# Reshaping a minibinder against a phage terminase small subunit

The starting design is a 78-residue, three-helix minibinder that lays its third helix across a largely helical surface of the target, a P27-family phage terminase small subunit from Bradyrhizobium quebecense. Every structure and outcome here is a model's prediction, not an experimental finding.

Target sequence: MTEHPVGNPPDHLSAETRVWWKQIAEHFDFEAYQRRVLQACAEAWDRKEQARLALVQYGLTYEDAKGMVRARPEIMIERDSRTAYLRAMRELDLEKAPPPNLRKTWEGEQPWEGQDT

Starting binder: GKPLRPLTPEMRERIRAILRIQLPNNPSLITDDLIEAVYYRAQQIFNDWDDDGEDFDDIGFLELYFYVYEAYQEIKNQ

Backbone model:
């Protein structure tokens, strides 16, 4: 059964997140289970950005129907999402301590072809 | 916050390589001044969010990539 290449990001990610996914996949060849961790990282990044943009647009607080000033839930969503993507990034970095992602480059295509010209 | 560590030659080249990946159509923007500004801002972001006591100059490529990305977005919007 053919595994999906890591270079093709899930369609549900934001356009910006699909761009950096492709940038990272150019330099790292992840195994299938590492792809799941990368997807969790990307989804956390999207939640973080959605929360950040909401806070830029609407501020940190709102006034409820009774006139009470309340903190927007996006404050905690942004913090929690940053923690989630940090944990996912550090899990992937442990897998890269020797240059493991170069094995797909070395297995599939010779990297010296086309250089120097 | 924590005192900022000075930029080392090794980190300069790591950040230059990352910025080349992030700015594939604008390599002329990647000056020594930008690399230095990105280094210090990325370090501040790392210092704010690291709770494991890691050394910023020793973090892995993916983690550094994201701090550089965030630092650059902030710098370009100033």
């Amino acid at each position: 059964m053919t595994e999906h290449p890591v270079g093709n990001p899930p369609d549900h990610l934001s356009a910006e997140t699909r761009v950096w996914w492709k940038q990272i996949a150019e330099h790292f060849d992840f195994e299938a289970y590492q792809r799941r961790v990368l997807q969790a990282c990307a989804e956390a990044w999207d939640r973080k950005e959605q929360a950040r943009l909401a806070l830029v647009q609407y501020g940190l607080t709102y006034e409820d129907a009774k006139g009470m000033v309340r903190a927007r839930p996006e404050i905690m969503i942004e913090r929690d999402s940053r923690t989630a993507y940090l944990r996912a990034m550090r899990e992937l970095d442990l897998e890269k301590a020797p240059p493991p992602n170069l094995r797909k480059t070395w297995e599939g295509e010779q990297p010296w072809e086309g250089q120097d010209t | 916050g924590k005192p900022l560590r000075p930029l080392t030659p090794e980190m300069r080249e790591r950040i230059r390589a990352i910025l080349r990946i992030q700015l594939p159509n604008n390599p002329s923007l990647i000056t020594d001044d930008l690399i230095e500004a990105v280094y210090y801002r990325a370090q501040q972001i790392f210092n704010d969010w690291d709770d494991d006591g890691e050394d910023f100059d020793d973090i892995g490529f993916l983690e550094l990539y994201f701090y550089v990305y965030e630092a650059y977005q902030e710098i370009k919007n100033q």

On the binder's helix 3, F61, L62, Y65, F66 and Y69 cover a hydrophobic patch formed by target W20, I24, F28, W45, M89 and L92. Binder D50, D52 and E63 form salt bridges with target R90, while I21 on helix 1 rests against target Q23 and H27.

## Step 1: Y65F

Binder Y65 lies against target W20 and I24 and hydrogen-bonds to Q23. Removing its hydroxyl is predicted to stabilize the complex, making this the current lead. The ring keeps its hydrophobic partners, and binder Q22 picks up a backbone hydrogen bond with target Q23, so the hydroxyl appears dispensable.

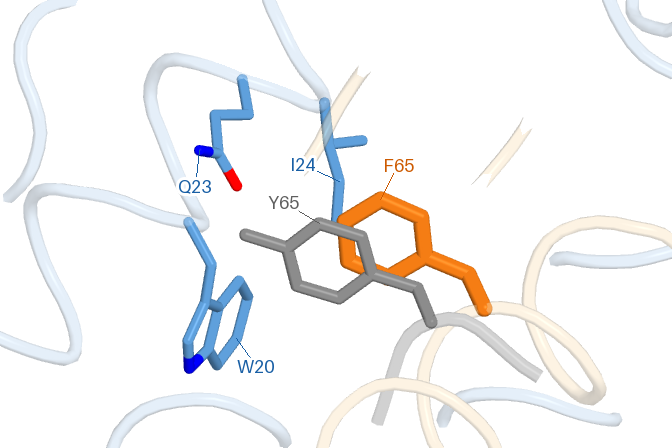
Y65F beside target W20, Q23 and I24, with the old side chain gray, the new one orange and target residues blue. Throughout, dashed lines are the polar contacts of just the one model drawn; the text follows the consensus of the predictions, so the two can differ.

## Step 2: R14Y and W49K

R14 on helix 1 hydrogen-bonds to the backbone of target K96; W49 on helix 2 grazes target T83 and L86. The pair is predicted to destabilize the complex and is dropped. Y14 finds no lasting partner, K49 sits near the positive target R82, and salt bridges to target K96 disappear. Either mutation could be responsible.

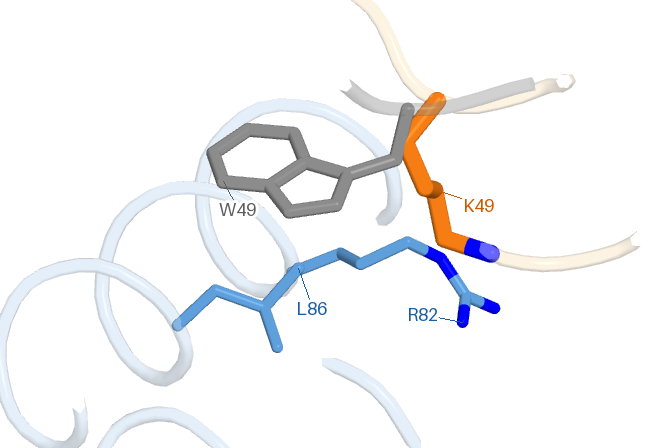
W49K with target R82 and L86, the old binder superimposed on the new pose.

## Step 3: Y69F

Binder Y69 touches target E16, W20 and W45 and hydrogen-bonds to E16. Phenylalanine here is predicted to destabilize the complex, so the current lead stands. The ring leaves target W45 for V19 and Q23, and these contacts apparently do not repay the lost hydrogen bond in this background.

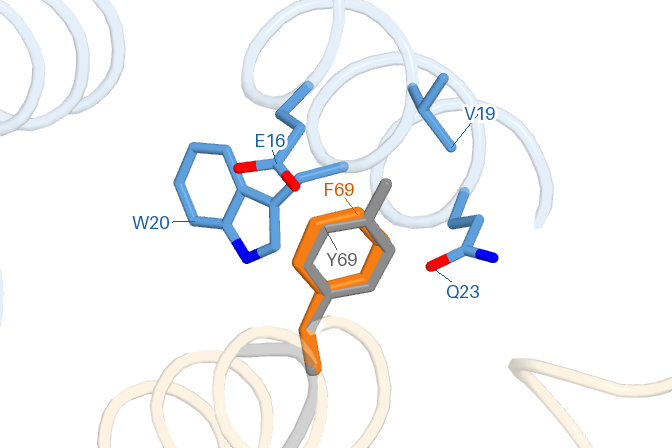
Y69F with target E16, V19, W20 and Q23, the old binder superimposed on the new pose.

## Step 4: G60H

G60, in the loop before helix 3, brushes target E95 and K96. Histidine is predicted to destabilize the complex and is not kept. It hydrogen-bonds to target D93, but the binder moves and its E10 and R14 release target K96. The loop may need glycine's small size or flexibility.

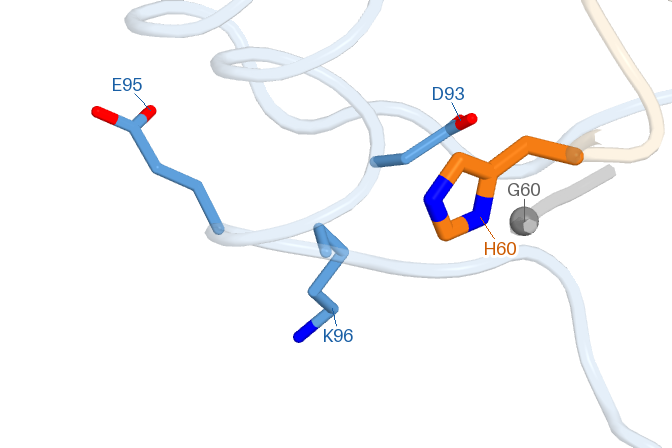
G60H near target D93, E95 and K96.

## Step 5: I21Y and Y67L

Binder I21 meets target Q23 and H27, while Y67 on helix 3 only skims target L86 and R90. Predicted to destabilize the complex severely, these mutations are discarded. The binder can no longer be placed reliably, so contacts cannot explain the loss.

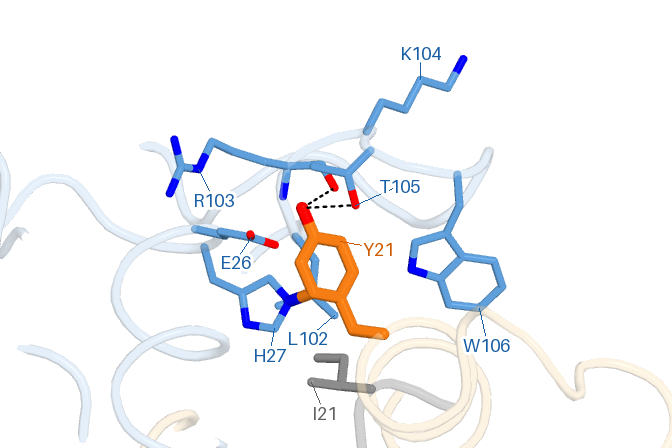
I21Y with target E26, H27 and L102 through W106.

## Step 6: L62F

Binder L62 nestles against target I24 and L92. Enlarging it is predicted to destabilize the complex, and leucine stays. F62 reaches target F30, L92 and D93, but binder E63 now lies near the like-charged D93, and binder Y69 loses target W45. The ring may seat helix 3 less comfortably.

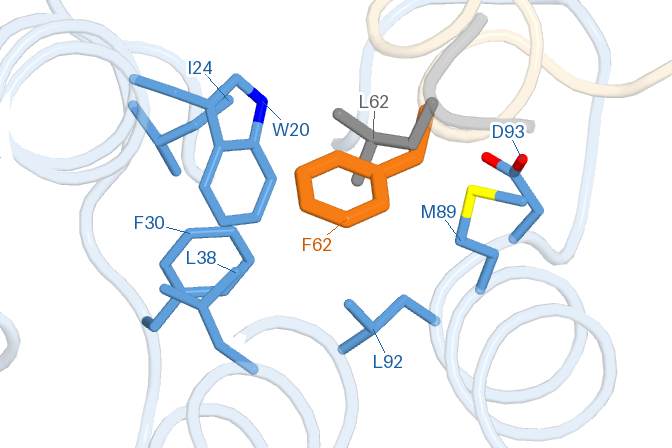
L62F among target I24, F30, L92 and D93.

## Step 7: W49F and F66Y

Binder W49 has only glancing contacts, whereas F66 is surrounded by target W20, I24, C41, W45 and M89. Together the mutations are predicted to destabilize the complex greatly, and neither is retained. No trustworthy arrangement emerges. A hydroxyl may fit that pocket poorly, though this step cannot separate the two changes.

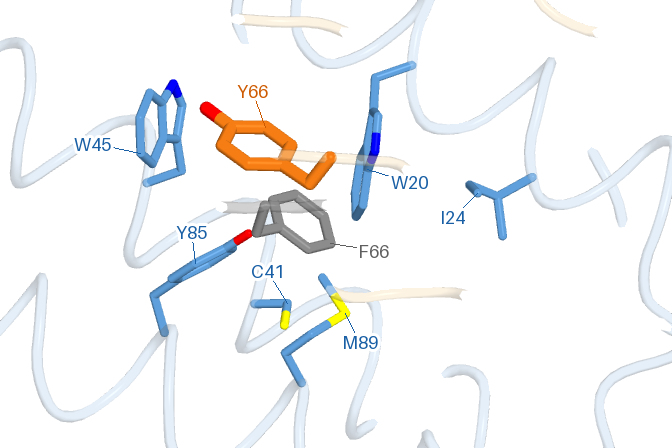
F66Y among target W20, I24, C41, W45, Y85 and M89.

## Step 8: Q22E

Q22 on helix 1 shares a backbone hydrogen bond with target Q23. The prediction is that glutamate destabilizes the complex, so glutamine remains. E22 holds no persistent contact, and the binder repositions, losing links to target K96. A negative charge seems less suited to this edge than a neutral amide.

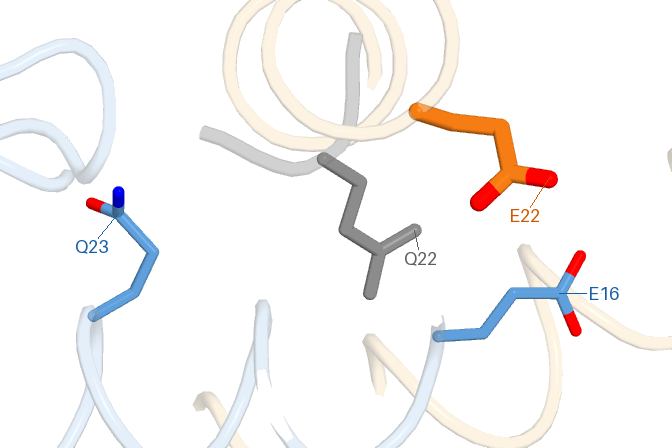
Q22E with target E16 and Q23.

## Step 9: F66H and Y69F

Binder F66 fills the pocket between target W20, W45 and M89, and Y69, a turn along, hydrogen-bonds to target E16. This combination is predicted to stabilize the complex and becomes the current lead. H66 stays against both tryptophans and adds a hydrogen bond to target Y85; F69 touches target E16, V19, W20 and Q23.

Because Y69F alone was unfavorable on the same lead, F66H makes the difference, at least alongside F69. Histidine probably suits the pocket by combining a compact flat ring with a polar partner for Y85.

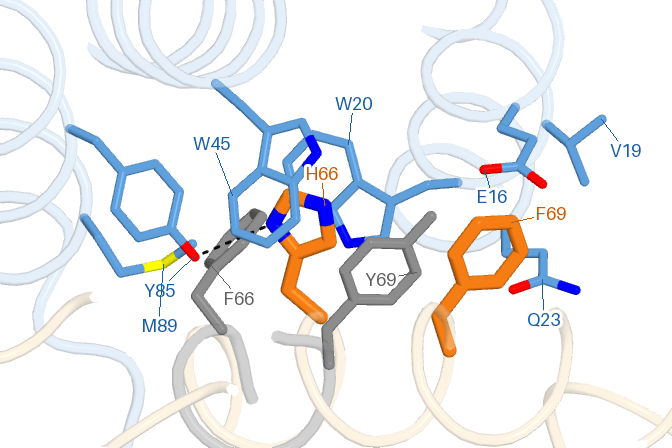
F66H and Y69F with target E16, V19, W20, Q23, W45, Y85 and M89.

## Step 10: F46V and L62A

F46 on helix 2 scarcely reaches target R90, and binder L62 leans on target L92. Shrinking both is predicted to destabilize the complex, leaving the current lead unchanged. V46 has no regular partner, and A62 makes only a backbone hydrogen bond with target D93. Lost hydrophobic contact is a plausible cause.

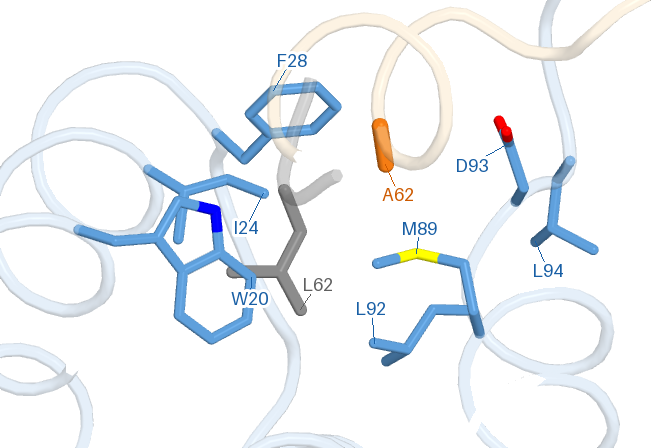
L62A with target I24, F28, L92 and D93.

## Step 11: Q22M and F46Y

Binder Q22 now both touches and hydrogen-bonds with target Q23, while F46 remains peripheral. These mutations are predicted to destabilize the complex and are set aside. M22 and Y46 merely graze target Q23 and R90, respectively, and binder D52 loses its salt bridge to R90. The polar losses may outweigh gains elsewhere.

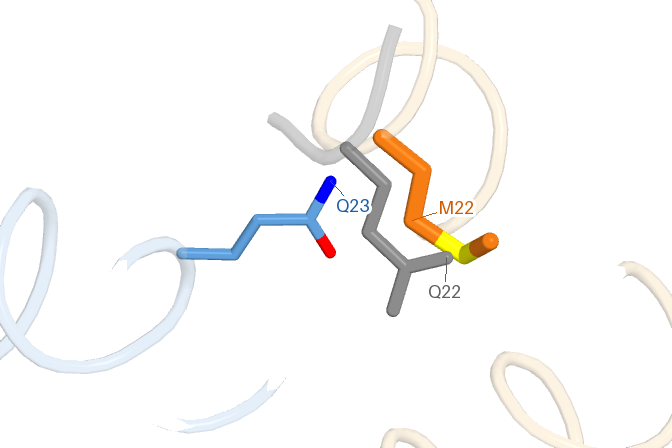
Q22M beside target Q23.

## Step 12: F65L and Y67F

Binder F65 covers target W20, Q23 and I24, and binder Y67 now meets target W45 and Y85. Changing both is predicted to destabilize the complex, so neither carries forward. The binder settles differently, with L65 at target W112 and F67 at target L86, suggesting that one or both original rings help hold helix 3 in register.

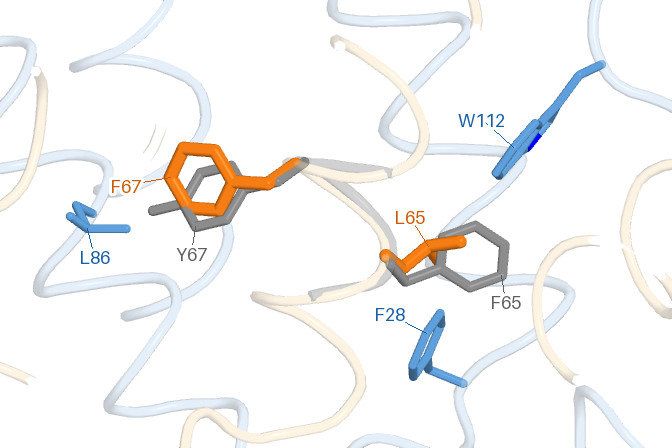
F65L and Y67F with target F28, L86 and W112, the old binder superimposed on the new pose.

## Step 13: F61Y

F61, at the start of helix 3, contacts target F28. Adding a hydroxyl is predicted to stabilize the complex, and Y61 joins the current lead. It keeps F28 and also reaches target P99, L102 and W106. Tyrosine may suit this rim because its ring can cover nonpolar surface while its tip tolerates water.

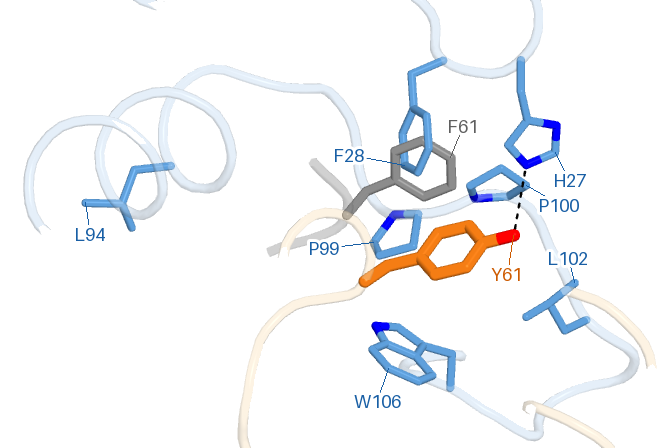
F61Y with target F28, P99, L102 and W106.

## Step 14: P24K and W49Q

P24, in the loop after helix 1, has no consistent target partner; binder W49 now lies against target W45, K48, R82 and Y85. The two mutations are predicted to stabilize the complex, and both are kept. K24 forms a salt bridge with target E26, while Q49 touches target W45, K48 and L86. The charge pair is an attractive explanation, but neither mutation is tested alone.

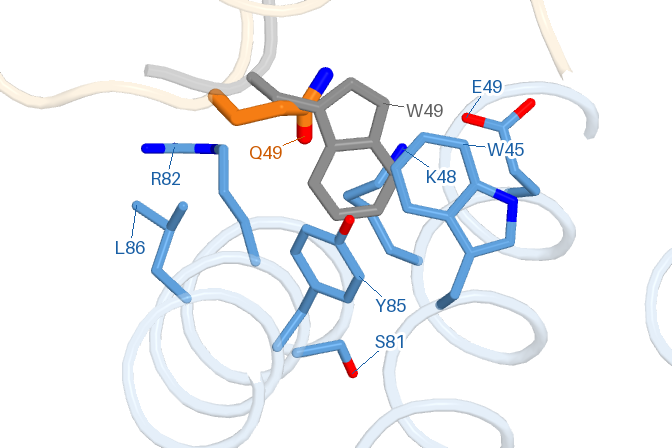
W49Q with target W45, K48, R82, Y85 and L86.

## Step 15: Q49Y and L62H

Binder Q49 adjoins target W45, K48 and L86, and binder L62 contacts target F28, L92 and D93. The replacements are predicted to destabilize the complex strongly and are rejected. Y49 reaches target R82 and Y85, and H62 adds target I24 and F30, but the binder is displaced. Burying a polar ring among hydrophobic residues could cost more than the extra contact returns.

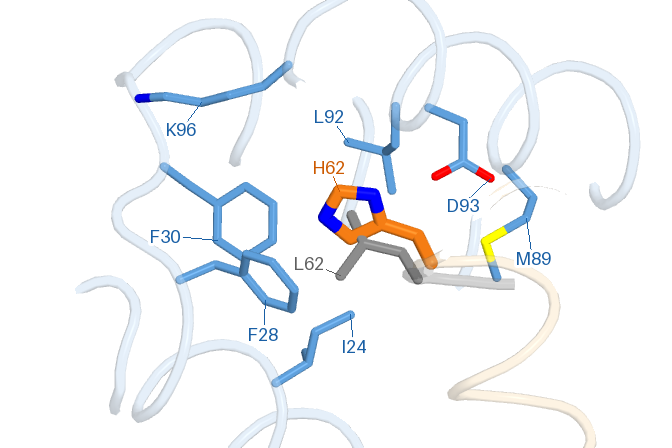
L62H among target I24, F28, F30, L92 and D93.

## Step 16: D50W and H66M

D50, in the loop after helix 2, pairs with target R90, and binder H66 hydrogen-bonds to target Y85. A large destabilization of the complex is predicted, so the current lead holds. W50 lies on target L86, R87 and R90, and M66 keeps histidine's neighbors, but both polar links vanish and the binder slides. Nonpolar bulk seems a poor substitute for them.

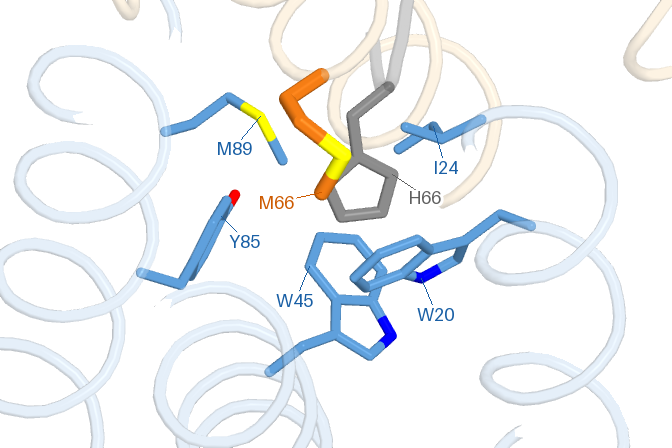
H66M among target W20, I24, W45, Y85 and M89.

## Step 17: I21H and E63G

Binder I21 touches target H27; binder E63 contacts target M89 and pairs with R90, though close to the acidic D93. This variant is predicted to destabilize the complex and goes no further. H21 gains a hydrogen bond to H27, but G63 retains only a backbone bond with D93. Relieving repulsion may not offset the lost salt bridge and glycine's low helix propensity.

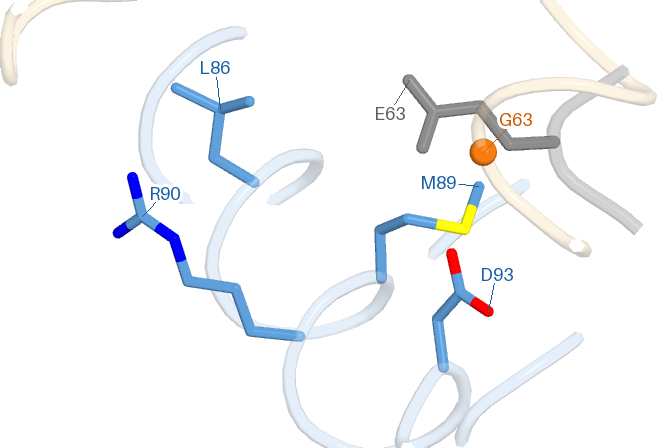
E63G with target L86, M89, R90 and D93.

## Step 18: H66Y

Binder H66 sits among target W20, W45, Y85 and M89, hydrogen-bonded to Y85. Tyrosine is predicted to destabilize the complex sharply, and histidine stays. No dependable placement results, as in step 7. With the mutation now isolated, the likeliest reading is that the pocket accepts phenylalanine or histidine but cannot accommodate tyrosine's projecting hydroxyl.

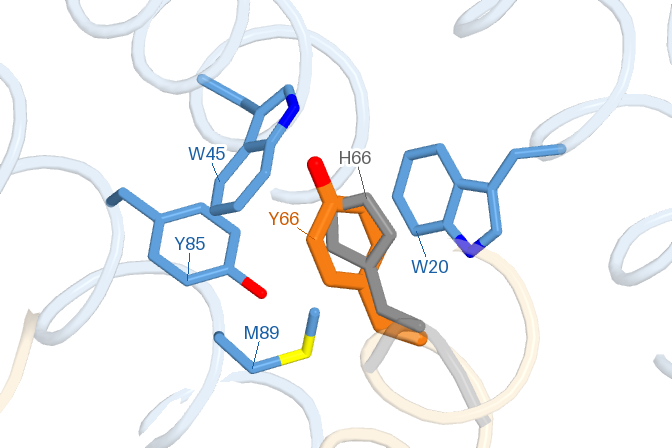
H66Y with target W20, W45, Y85 and M89, the variant superimposed on the earlier design's pose.

## What this target wants from a binder

The best design is the lead from step 14, carrying P24K, W49Q, F61Y, Y65F, F66H and Y69F. Its interface is confidently modelled, and its complex is predicted to be far more stable than the starting one.

Final binder: GKPLRPLTPEMRERIRAILRIQLKNNPSLITDDLIEAVYYRAQQIFNDQDDDGEDFDDIGYLELFHYVFEAYQEIKNQ

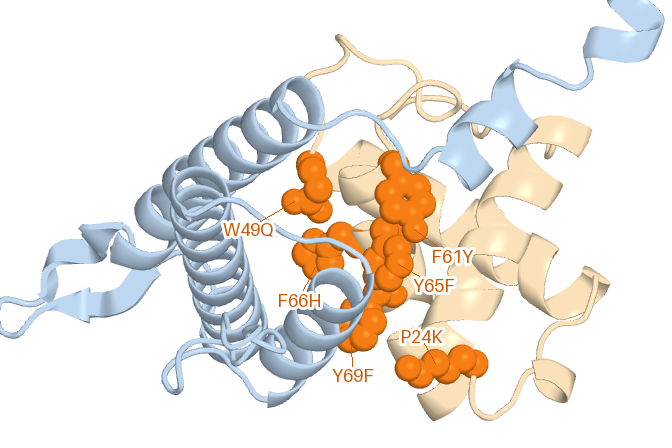
The final complex, with the target pale blue, the binder pale orange and side chains that differ from the start as orange spheres.

The predictions favor an interface carried by helix 3: tyrosine at 61 against target F28, P98 and P99, leucine at 62 against target L92, and phenylalanine at 65 over target W20 and I24. At 66 they favor histidine, between the target's tryptophans and bonded to its Y85. Phenylalanine at 69 is supported only in company with that histidine.

Around this core, the favored design keeps a neutral Q22 at target Q23, glycine at 60, and complementary charges, with D50 and E63 facing target R90 and K24 facing target E26. The evidence for K24 is shared with the smaller, polar Q49.

The predictions argue against tyrosine at 66, phenylalanine at 62, histidine at 60 and glutamate at 22. Paired mutations also caution against shrinking L62, making it polar, or giving up the salt bridges to target R90. Extra contacts offer no guarantee: every variant that moves the binder from its seat is predicted to destabilize the complex.